Student: The target is an HTH HARE-type domain-containing protein from Pseudomonadota: MLVKGQYMTWNRQKSDLEAMMVKVLKKKKKALSLGEVVSAIQKMEPAAFSGKTPTNSLYSIVYRREKRRVENGKQPLFSIEKERNAALYSLNPKCKEIP

The starting binder is a nanobody: EVQLVESGGGLVQAGGSLRLSCAASGFSIDRARMDWYRQAPGKQRVVVASINIFGAPTYSNSVKGRFTISRDNAKNTVYLQMNSLKPEDTAVYYCAAEVLVGSGDHMESYWGQGTQVTVSS

Modelled complex:
């Protein structure tokens, strides 16, 4: 018999942070800092981040997947633009694969 | 200390080719958007090619199809292959970087010193 708490911990799939970022940017319909994206993800899924540095965690996952997309000849899902010293993230209008 | 050092400029006849290099130090180019700008005499500095943080290139209309931007992460170097050169391409070419710092929330800008490209007719 599975104990509910242990079952939830051991079988819980890690949240797809990239998919959540896409949802956030679709909903907000504007460019956001990565910190603003993290905050919005946490409101949707409070347990989305397990470590002490959620912004670094999100960036690392996004970077690895985006680099792989480009290496495979695909468009990245996101655009990064500088506004003053801020890095702002938005959906890439050239990407046809954004769900 | 961040440095961008351009090389590979020179004099070439119209229709010829040159390859510019931009050696970066003090940051990893895979955390930066790398740009090539050029400035012709008496004109404003304009971007001609960019390669974003994820490795996807973009080009101005004036060079598309003739210039190719690429990067070699192992050498921390960005290249601009310039083919079918025209006298109108004569300019000082600058490497520029927009570097993601911290956790990816901020960007800092850096510029190289430039390299002269002269295309004779």
């Amino acid at each position: 018999m599975l104990v509910k708490g242990q079952y939830m911990t051991w079988n819980r799939q890690k949240s797809d942070l990239e998919a959540m970022m896409v949802k956030v940017l679709k909903k907000k319909k504007k460019a956001l800092s990565l910190g603003e994206v993290v905050s919005a993800i946490q409101k949707m899924e409070p347990a989305a981040f397990s470590g002490k540095t959620p912004t670094n965690s999100l960036y690392s996952i996004v970077y690895r997947r985006e680099k792989r997309r480009v290496e495979n000849g695909k468009q990245p899902l996101f655009s990064i633009e500088k506004e003053r010293n801020a890095a702002l993230y938005s959906l890439n209008p050239k990407c046809k694969e954004i769900p | 200390e961040v440095q961008l050092v351009e090389s590979g400029g020179g004099l070439v006849q119209a229709g010829g080719s040159l390859r510019l290099s931009c050696a970066a130090s003090g940051f990893s180019i895979d955390r930066a958007r790398m740009d090539w700008y050029r400035q012709a005499p008496g004109k404003q500095r304009v971007v001609v090619a960019s390669i974003n943080i994820f490795g996807a290139p973009t080009y101005s209309n004036s060079v598309k199809g003739r210039f190719t931007i690429s990067r070699d992460n192992a050498k921390n170097t960005v290249y601009l292959q310039m083919n079918s050169l025209k006298p109108e391409d004569t300019a000082v070419y600058y490497c520029a970087a927009e570097v993601l710092v911290g956790s990816g929330d901020h960007m800092e800008s850096y510029w190289g010193q430039g390299t002269q490209v002269t295309v004779s007719s």

How does it sit?

Tutor: Its CDR2 loop rests against a target helix, with Phe54 among the target's Tyr63, Glu66, Pro76 and Ile80. In CDR3, Asp105 and Met107 make backbone hydrogen bonds with target Ala87 and Asn85. Binder Arg33 and Glu98 form salt bridges with target Glu81 and Lys82. Numbering is sequential along each chain, not by an antibody scheme. All structures and outcomes here come from computation, not experiment.

Student: Binder Ala56 touches target Val70. Is the Ala56Ile variant a poorer binder than the parent sequence, meaning the best design so far?

Tutor: Yes, it is predicted to be poorer, so Ala56 stays. Isoleucine keeps Val70 and also reaches target Pro76, so the contacts don't explain the loss. Its branch close to the backbone may fit this loop badly.

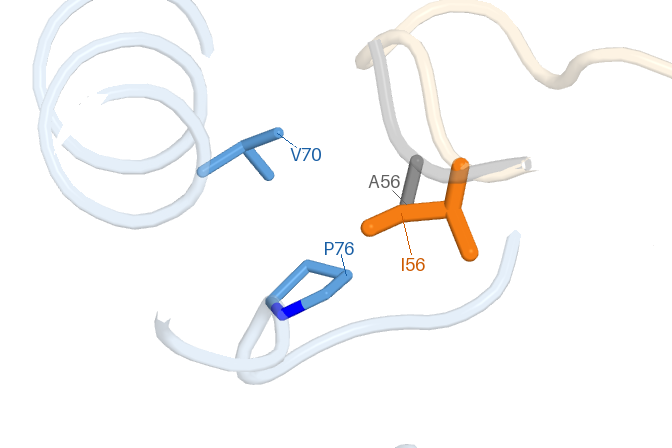
Ala56Ile beside target Val70 and Pro76, with the old side chain gray, the new one orange and target residues blue. Each close-up shows one of several predicted models, with close polar atoms joined by dashes; the text counts only contacts that most of the models share.

Student: Binder Phe54 lies against target Tyr63, Glu66, Pro76 and Ile80. True or false: Phe54Gly makes the nanobody a weaker binder.

Tutor: True, modelled binding weakens, and the edit is dropped. Glycine only grazes Pro76, and the binder's Ile53 and Ala56 lose their contacts too, although its Arg31 meets Tyr63. The ring probably anchors CDR2 by covering this largely nonpolar patch.

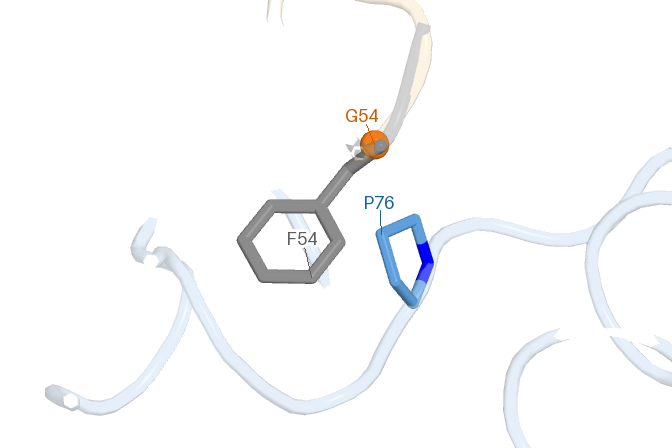
Phe54Gly near target Pro76, with the old binder laid onto the new pose.

Student: In CDR1, Arg31 brushes target Tyr59 and Arg33 pairs with target Glu81. Would Arg31Pro + Arg33Lys help or hurt the interaction?

Tutor: Hurt, by the prediction, so neither is kept. Pro31 meets target Tyr63, while Lys33 finds no steady partner. Binder Asp30 gains a salt bridge to target Lys67, but binder Glu98 loses its own, and Ile53 shifts from target Tyr63 to Ile80. Lost charge pairing or proline's rigidity could be responsible; this step cannot separate the edits.

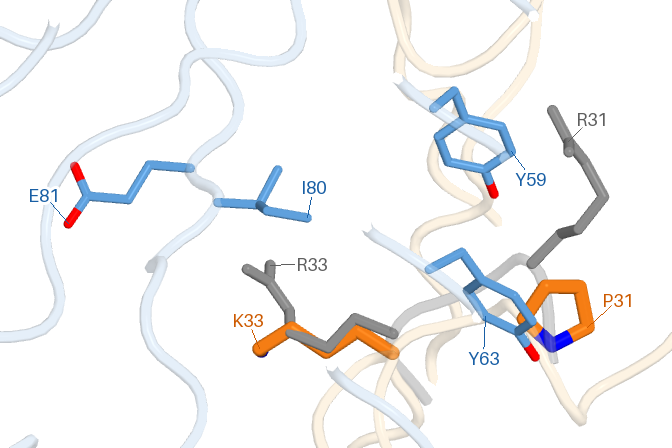
Arg31Pro + Arg33Lys with target Tyr59, Tyr63, Ile80 and Glu81.

Student: Binder Gly55 skims target Val70, and Asp105 hydrogen-bonds to the target backbone at Leu34, Gly35 and Ala87. Is Gly55Val + Asp105Asn a poorer binder than the parent sequence?

Tutor: Yes, it is computed to be poorer and is set aside. Asn105 keeps those bonds, and Val55 makes no lasting contact. Binder Ala56 and Leu100 lose target Val70 and Tyr59, while binder Arg31 and Ser103 gain contacts. Perhaps the loop needs glycine's flexibility, or a negative charge better suits the start of the target helix at Leu34.

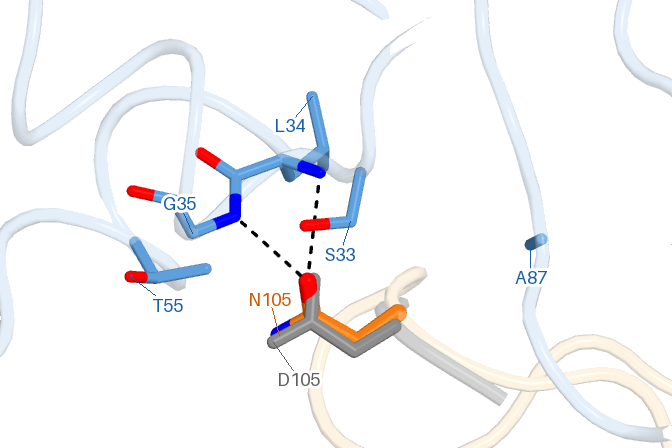
Asp105Asn with target Ser33, Leu34, Gly35, Thr55 and Ala87.

Student: His106 in CDR3 lightly touches target Asn85, Ala86 and Ala87. True or false: His106Tyr weakens binding.

Tutor: False; predicted binding barely shifts, and histidine stays. Tyrosine settles against Asn85, while the binder loses a hydrogen bond from Asp30 to target Tyr63 and the Arg33 salt bridge. The gain and losses may cancel.

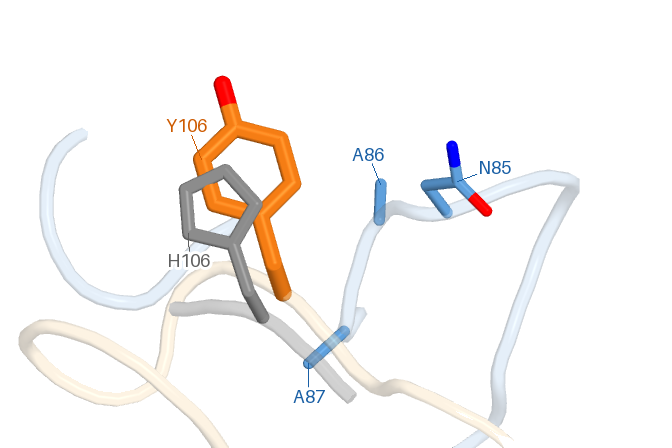
His106Tyr beside target Asn85, Ala86 and Ala87.

Student: Binder Met107 rests on target Lys82 and Ala87 and bonds to the backbone of Asn85. Would Met107Val help or hurt?

Tutor: It is expected to hurt, so methionine remains. Valine keeps those contacts and binder Ser103 gains a hydrogen bond to target Asn56, but the salt bridges to target Glu81 and Lys82 disappear. A short, branched side chain may change how the binder sits along that strand.

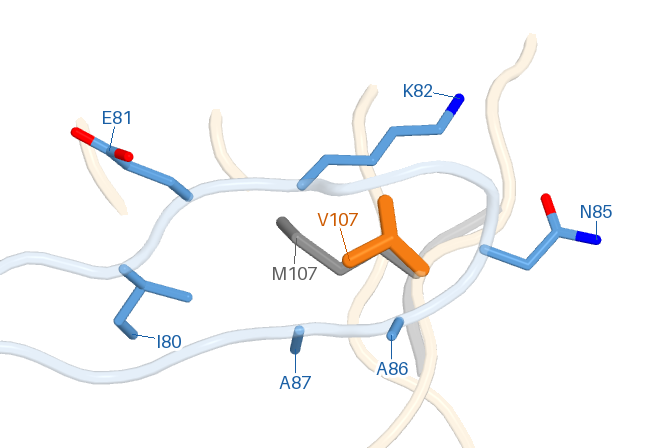
Met107Val with target Ile80 to Lys82 and Asn85 to Ala87.

Student: Back to binder Phe54, on target Tyr63, Glu66, Pro76 and Ile80. Is Phe54Tyr a poorer binder than the parent sequence?

Tutor: No, an equivalent one in the model, so Phe54 stays. Tyrosine trades Ile80 for target Lys67 and Val70, with some contacts reshuffled in the other loops. An aromatic ring seems to be what matters, and the hydroxyl brings no clear benefit.

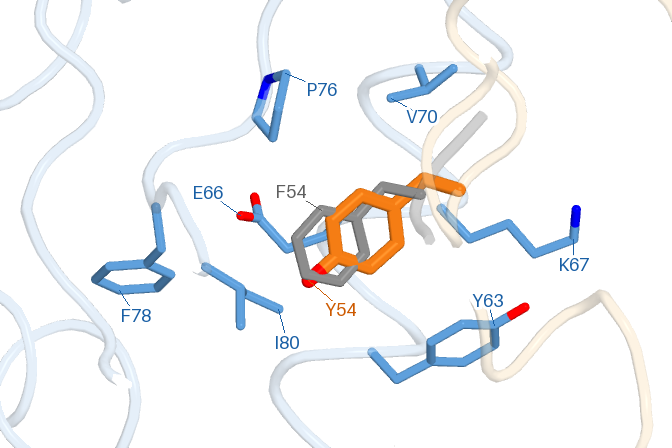
Phe54Tyr among target Tyr63, Glu66, Lys67, Val70, Pro76 and Ile80.

Student: Binder Ala56 contacts target Val70, and His106 grazes target Asn85 to Ala87. True or false: Ala56Asp + His106Val weakens binding.

Tutor: False; computed binding hardly moves, and neither edit is kept. Asp56 touches target Val70 and Pro76, Val106 leans on Asn85, and binder Asp30 loses a hydrogen bond. Both sites may be exposed enough to accept different chemistry, though opposing effects could be hidden.

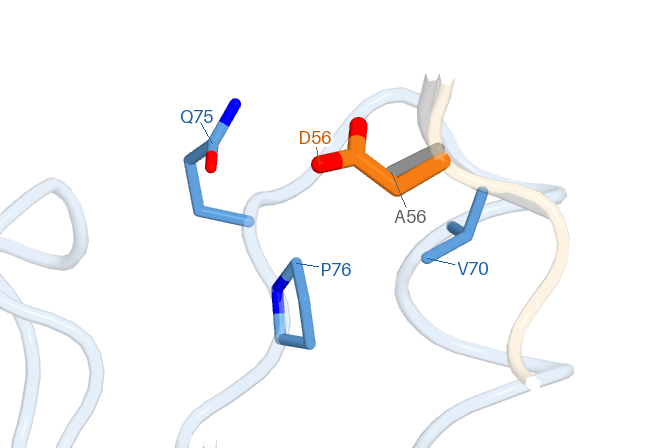
Ala56Asp near target Val70, Gln75 and Pro76.

Student: With binder Ala56 still against target Val70, would Ala56Leu help or hurt?

Tutor: Help, according to the prediction, and Leu56 enters the parent sequence. It covers target Val70 and Pro76, although binder Asp30 loses a hydrogen bond to target Tyr63. Isoleucine and aspartate reach the same residues, so shape and chemistry probably decide: leucine is nonpolar like the patch and branches farther from the backbone than isoleucine.

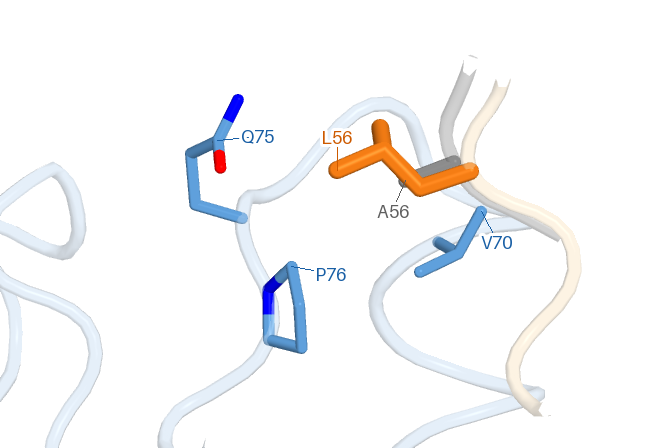
Ala56Leu near target Val70, Gln75 and Pro76.

Student: Binder Phe54 still occupies its patch around target Tyr63, and Leu100 touches target Tyr59 and Ile80. Is Phe54Trp + Leu100Ile a poorer binder than the new parent sequence?

Tutor: No, it is predicted to be equivalent and is not carried forward. Tryptophan adds target Phe78, and Ile100 keeps leucine's partners. Binder Arg31 gains Tyr59, while Arg33 loses its salt bridge. Position 54 again appears to accept another aromatic ring.

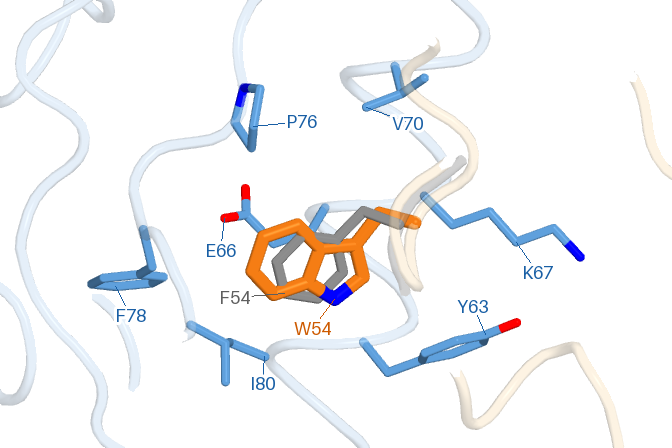
Phe54Trp among target Tyr63, Glu66, Pro76, Phe78 and Ile80.

Student: Binder Ile53 sits on target Tyr63, and Glu98 pairs with target Lys82. True or false: Ile53Val + Glu98Asp weakens binding.

Tutor: False, modelled binding strengthens, and both edits join the parent sequence. Val53 keeps Tyr63, Asp98 touches Lys82 without a salt bridge, and binder Met107 now reaches target Ile80. Shorter side chains may let the surfaces settle together, but neither edit can take the credit alone.

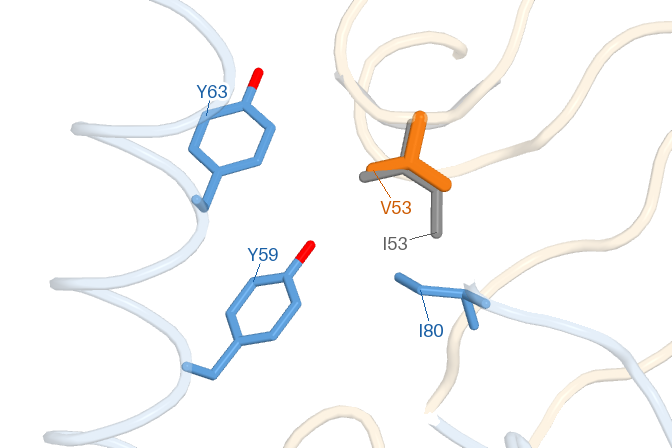
Ile53Val with target Tyr59, Tyr63 and Ile80.

Student: Binder Arg31 only brushes target Tyr59. Would Arg31Ser help or hurt?

Tutor: Neither, really, in the prediction, so arginine stays. Serine has no steady contact. Binder Asp30 gains bonds to target Tyr63 and Lys67, but binder Arg71 brings a like charge near that lysine, and Asp98 leaves target Lys82. The side chain at 31 seems to contribute little.

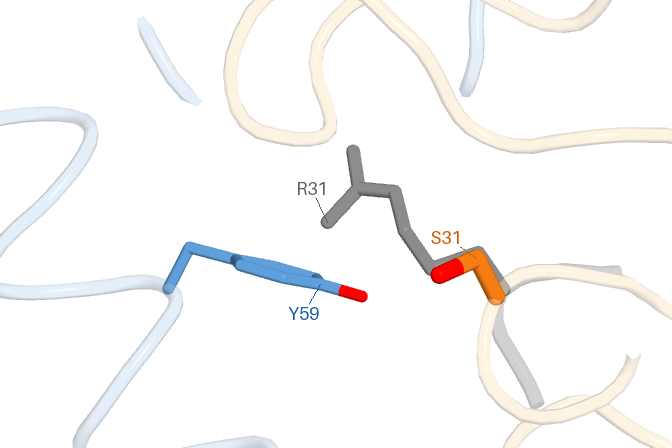
Arg31Ser near target Tyr59.

Student: Binder His106 still skims target Asn85 to Ala87. Is His106Tyr a poorer binder than the present parent sequence?

Tutor: No, it is again computed to be equivalent and is left out. Tyrosine lies against Asn85, while binder Asp98 loses touch with target Lys82. Extra bulk here apparently buys little in either background.

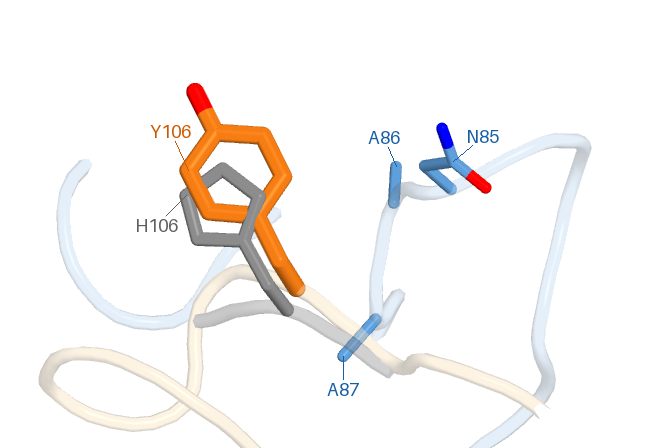
His106Tyr with target Asn85, Ala86 and Ala87.

Student: Binder Asp98 rests against target Lys82. True or false: Asp98Gln weakens binding.

Tutor: False; expected binding is about the same, and Asp98 remains. Neutral glutamine touches Lys82 as well, which suggests that this position does not need a negative charge.

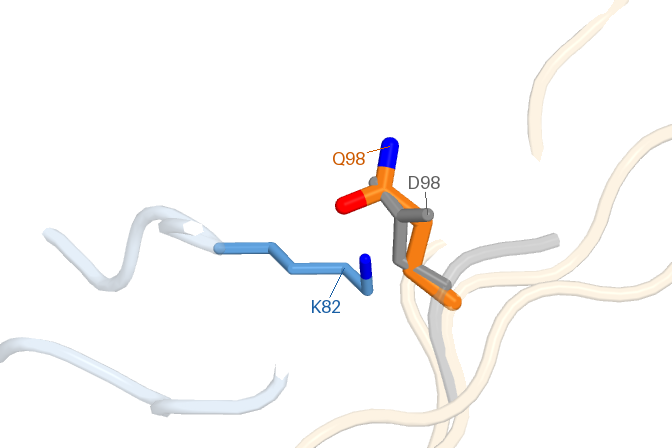
Asp98Gln beside target Lys82.

Student: Binder Arg33 pairs with target Glu81 and bonds to the backbone of Ile80, while Ser103 touches target Thr55. Would Arg33Lys + Ser103Gly help or hurt?

Tutor: Neither, by the model, so the parent sequence stands. Lys33 holds no steady contact, Gly103 only grazes target Thr55 and its surroundings, and binder Val53 loses target Tyr63 as Arg31 gains target Tyr59. The Arg33 salt bridge looks dispensable here, unless the glycine compensates.

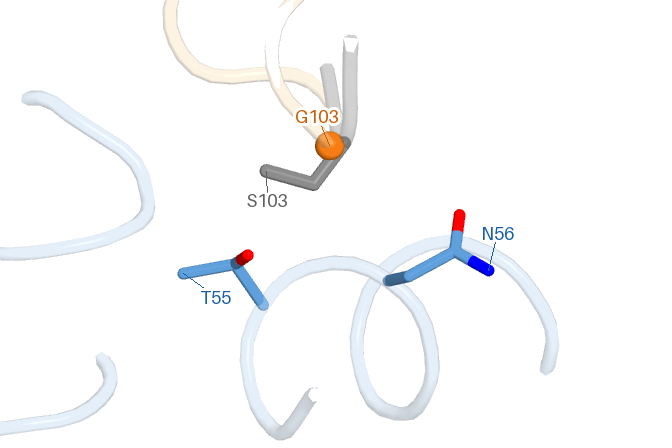
Ser103Gly near target Thr55 and Asn56.

Student: The backbone of binder Gly104 hydrogen-bonds to target Tyr89. Is Gly104Pro a poorer binder than the parent sequence?

Tutor: No, it is predicted to be better, and the edit is kept. Proline preserves that bond and nestles against target Leu34, Thr55 and Tyr59. Binder Asp105 also closes on Leu34, while Ser103 gives up Thr55. The ring probably fills space that glycine leaves empty, and it may stiffen CDR3.

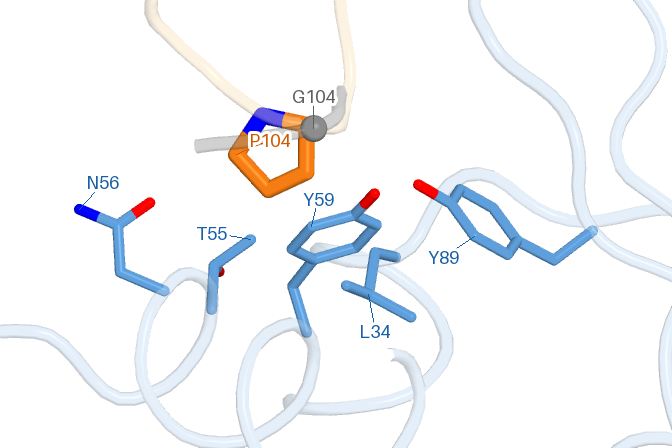
Gly104Pro among target Leu34, Thr55, Asn56, Tyr59 and Tyr89.

Student: Which design ranks highest overall?

Tutor: The one carrying Ile53Val + Ala56Leu + Glu98Asp + Gly104Pro. Its predicted binding is far better than the starting design's, and its interface is modelled with confidence: EVQLVESGGGLVQAGGSLRLSCAASGFSIDRARMDWYRQAPGKQRVVVASINVFGLPTYSNSVKGRFTISRDNAKNTVYLQMNSLKPEDTAVYYCAADVLVGSPDHMESYWGQGTQVTVSS

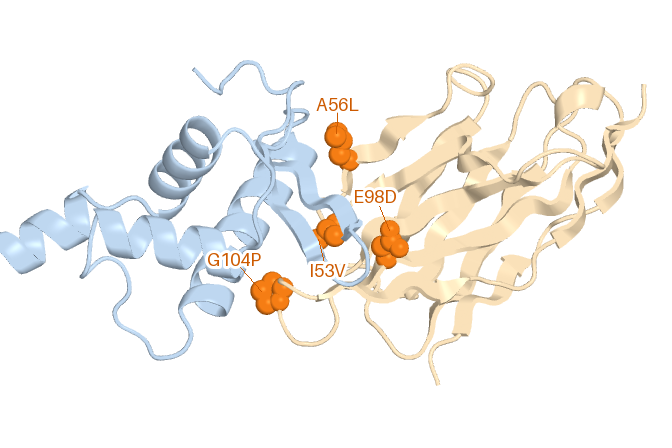
The final complex, with the target pale blue, the binder pale orange and side chains that differ from the start as orange spheres.

Student: So what does this target want from a binder?

Tutor: The predictions favor well-fitted nonpolar contact in two regions. In CDR2, that means an aromatic ring at 54 against target Tyr63 and Pro76, and leucine at 56 over target Val70 and Pro76. In CDR3, it means proline at 104 against target Leu34, Thr55 and Tyr59, and methionine at 107 along target Ile80, Lys82 and Ala87. Binder Leu100 adds packing, and Asp105 holds the target backbone with hydrogen bonds.

Binder Val53 and Asp98 are favored as a pair, though the charge at 98 seems optional, and position 106 is tolerant. The predictions argue against glycine at 54, isoleucine at 56 and valine at 107, and against Arg31Pro + Arg33Lys and Gly55Val + Asp105Asn as combinations. Touching more of the target is not enough by itself; the side chain's shape apparently has to suit the site.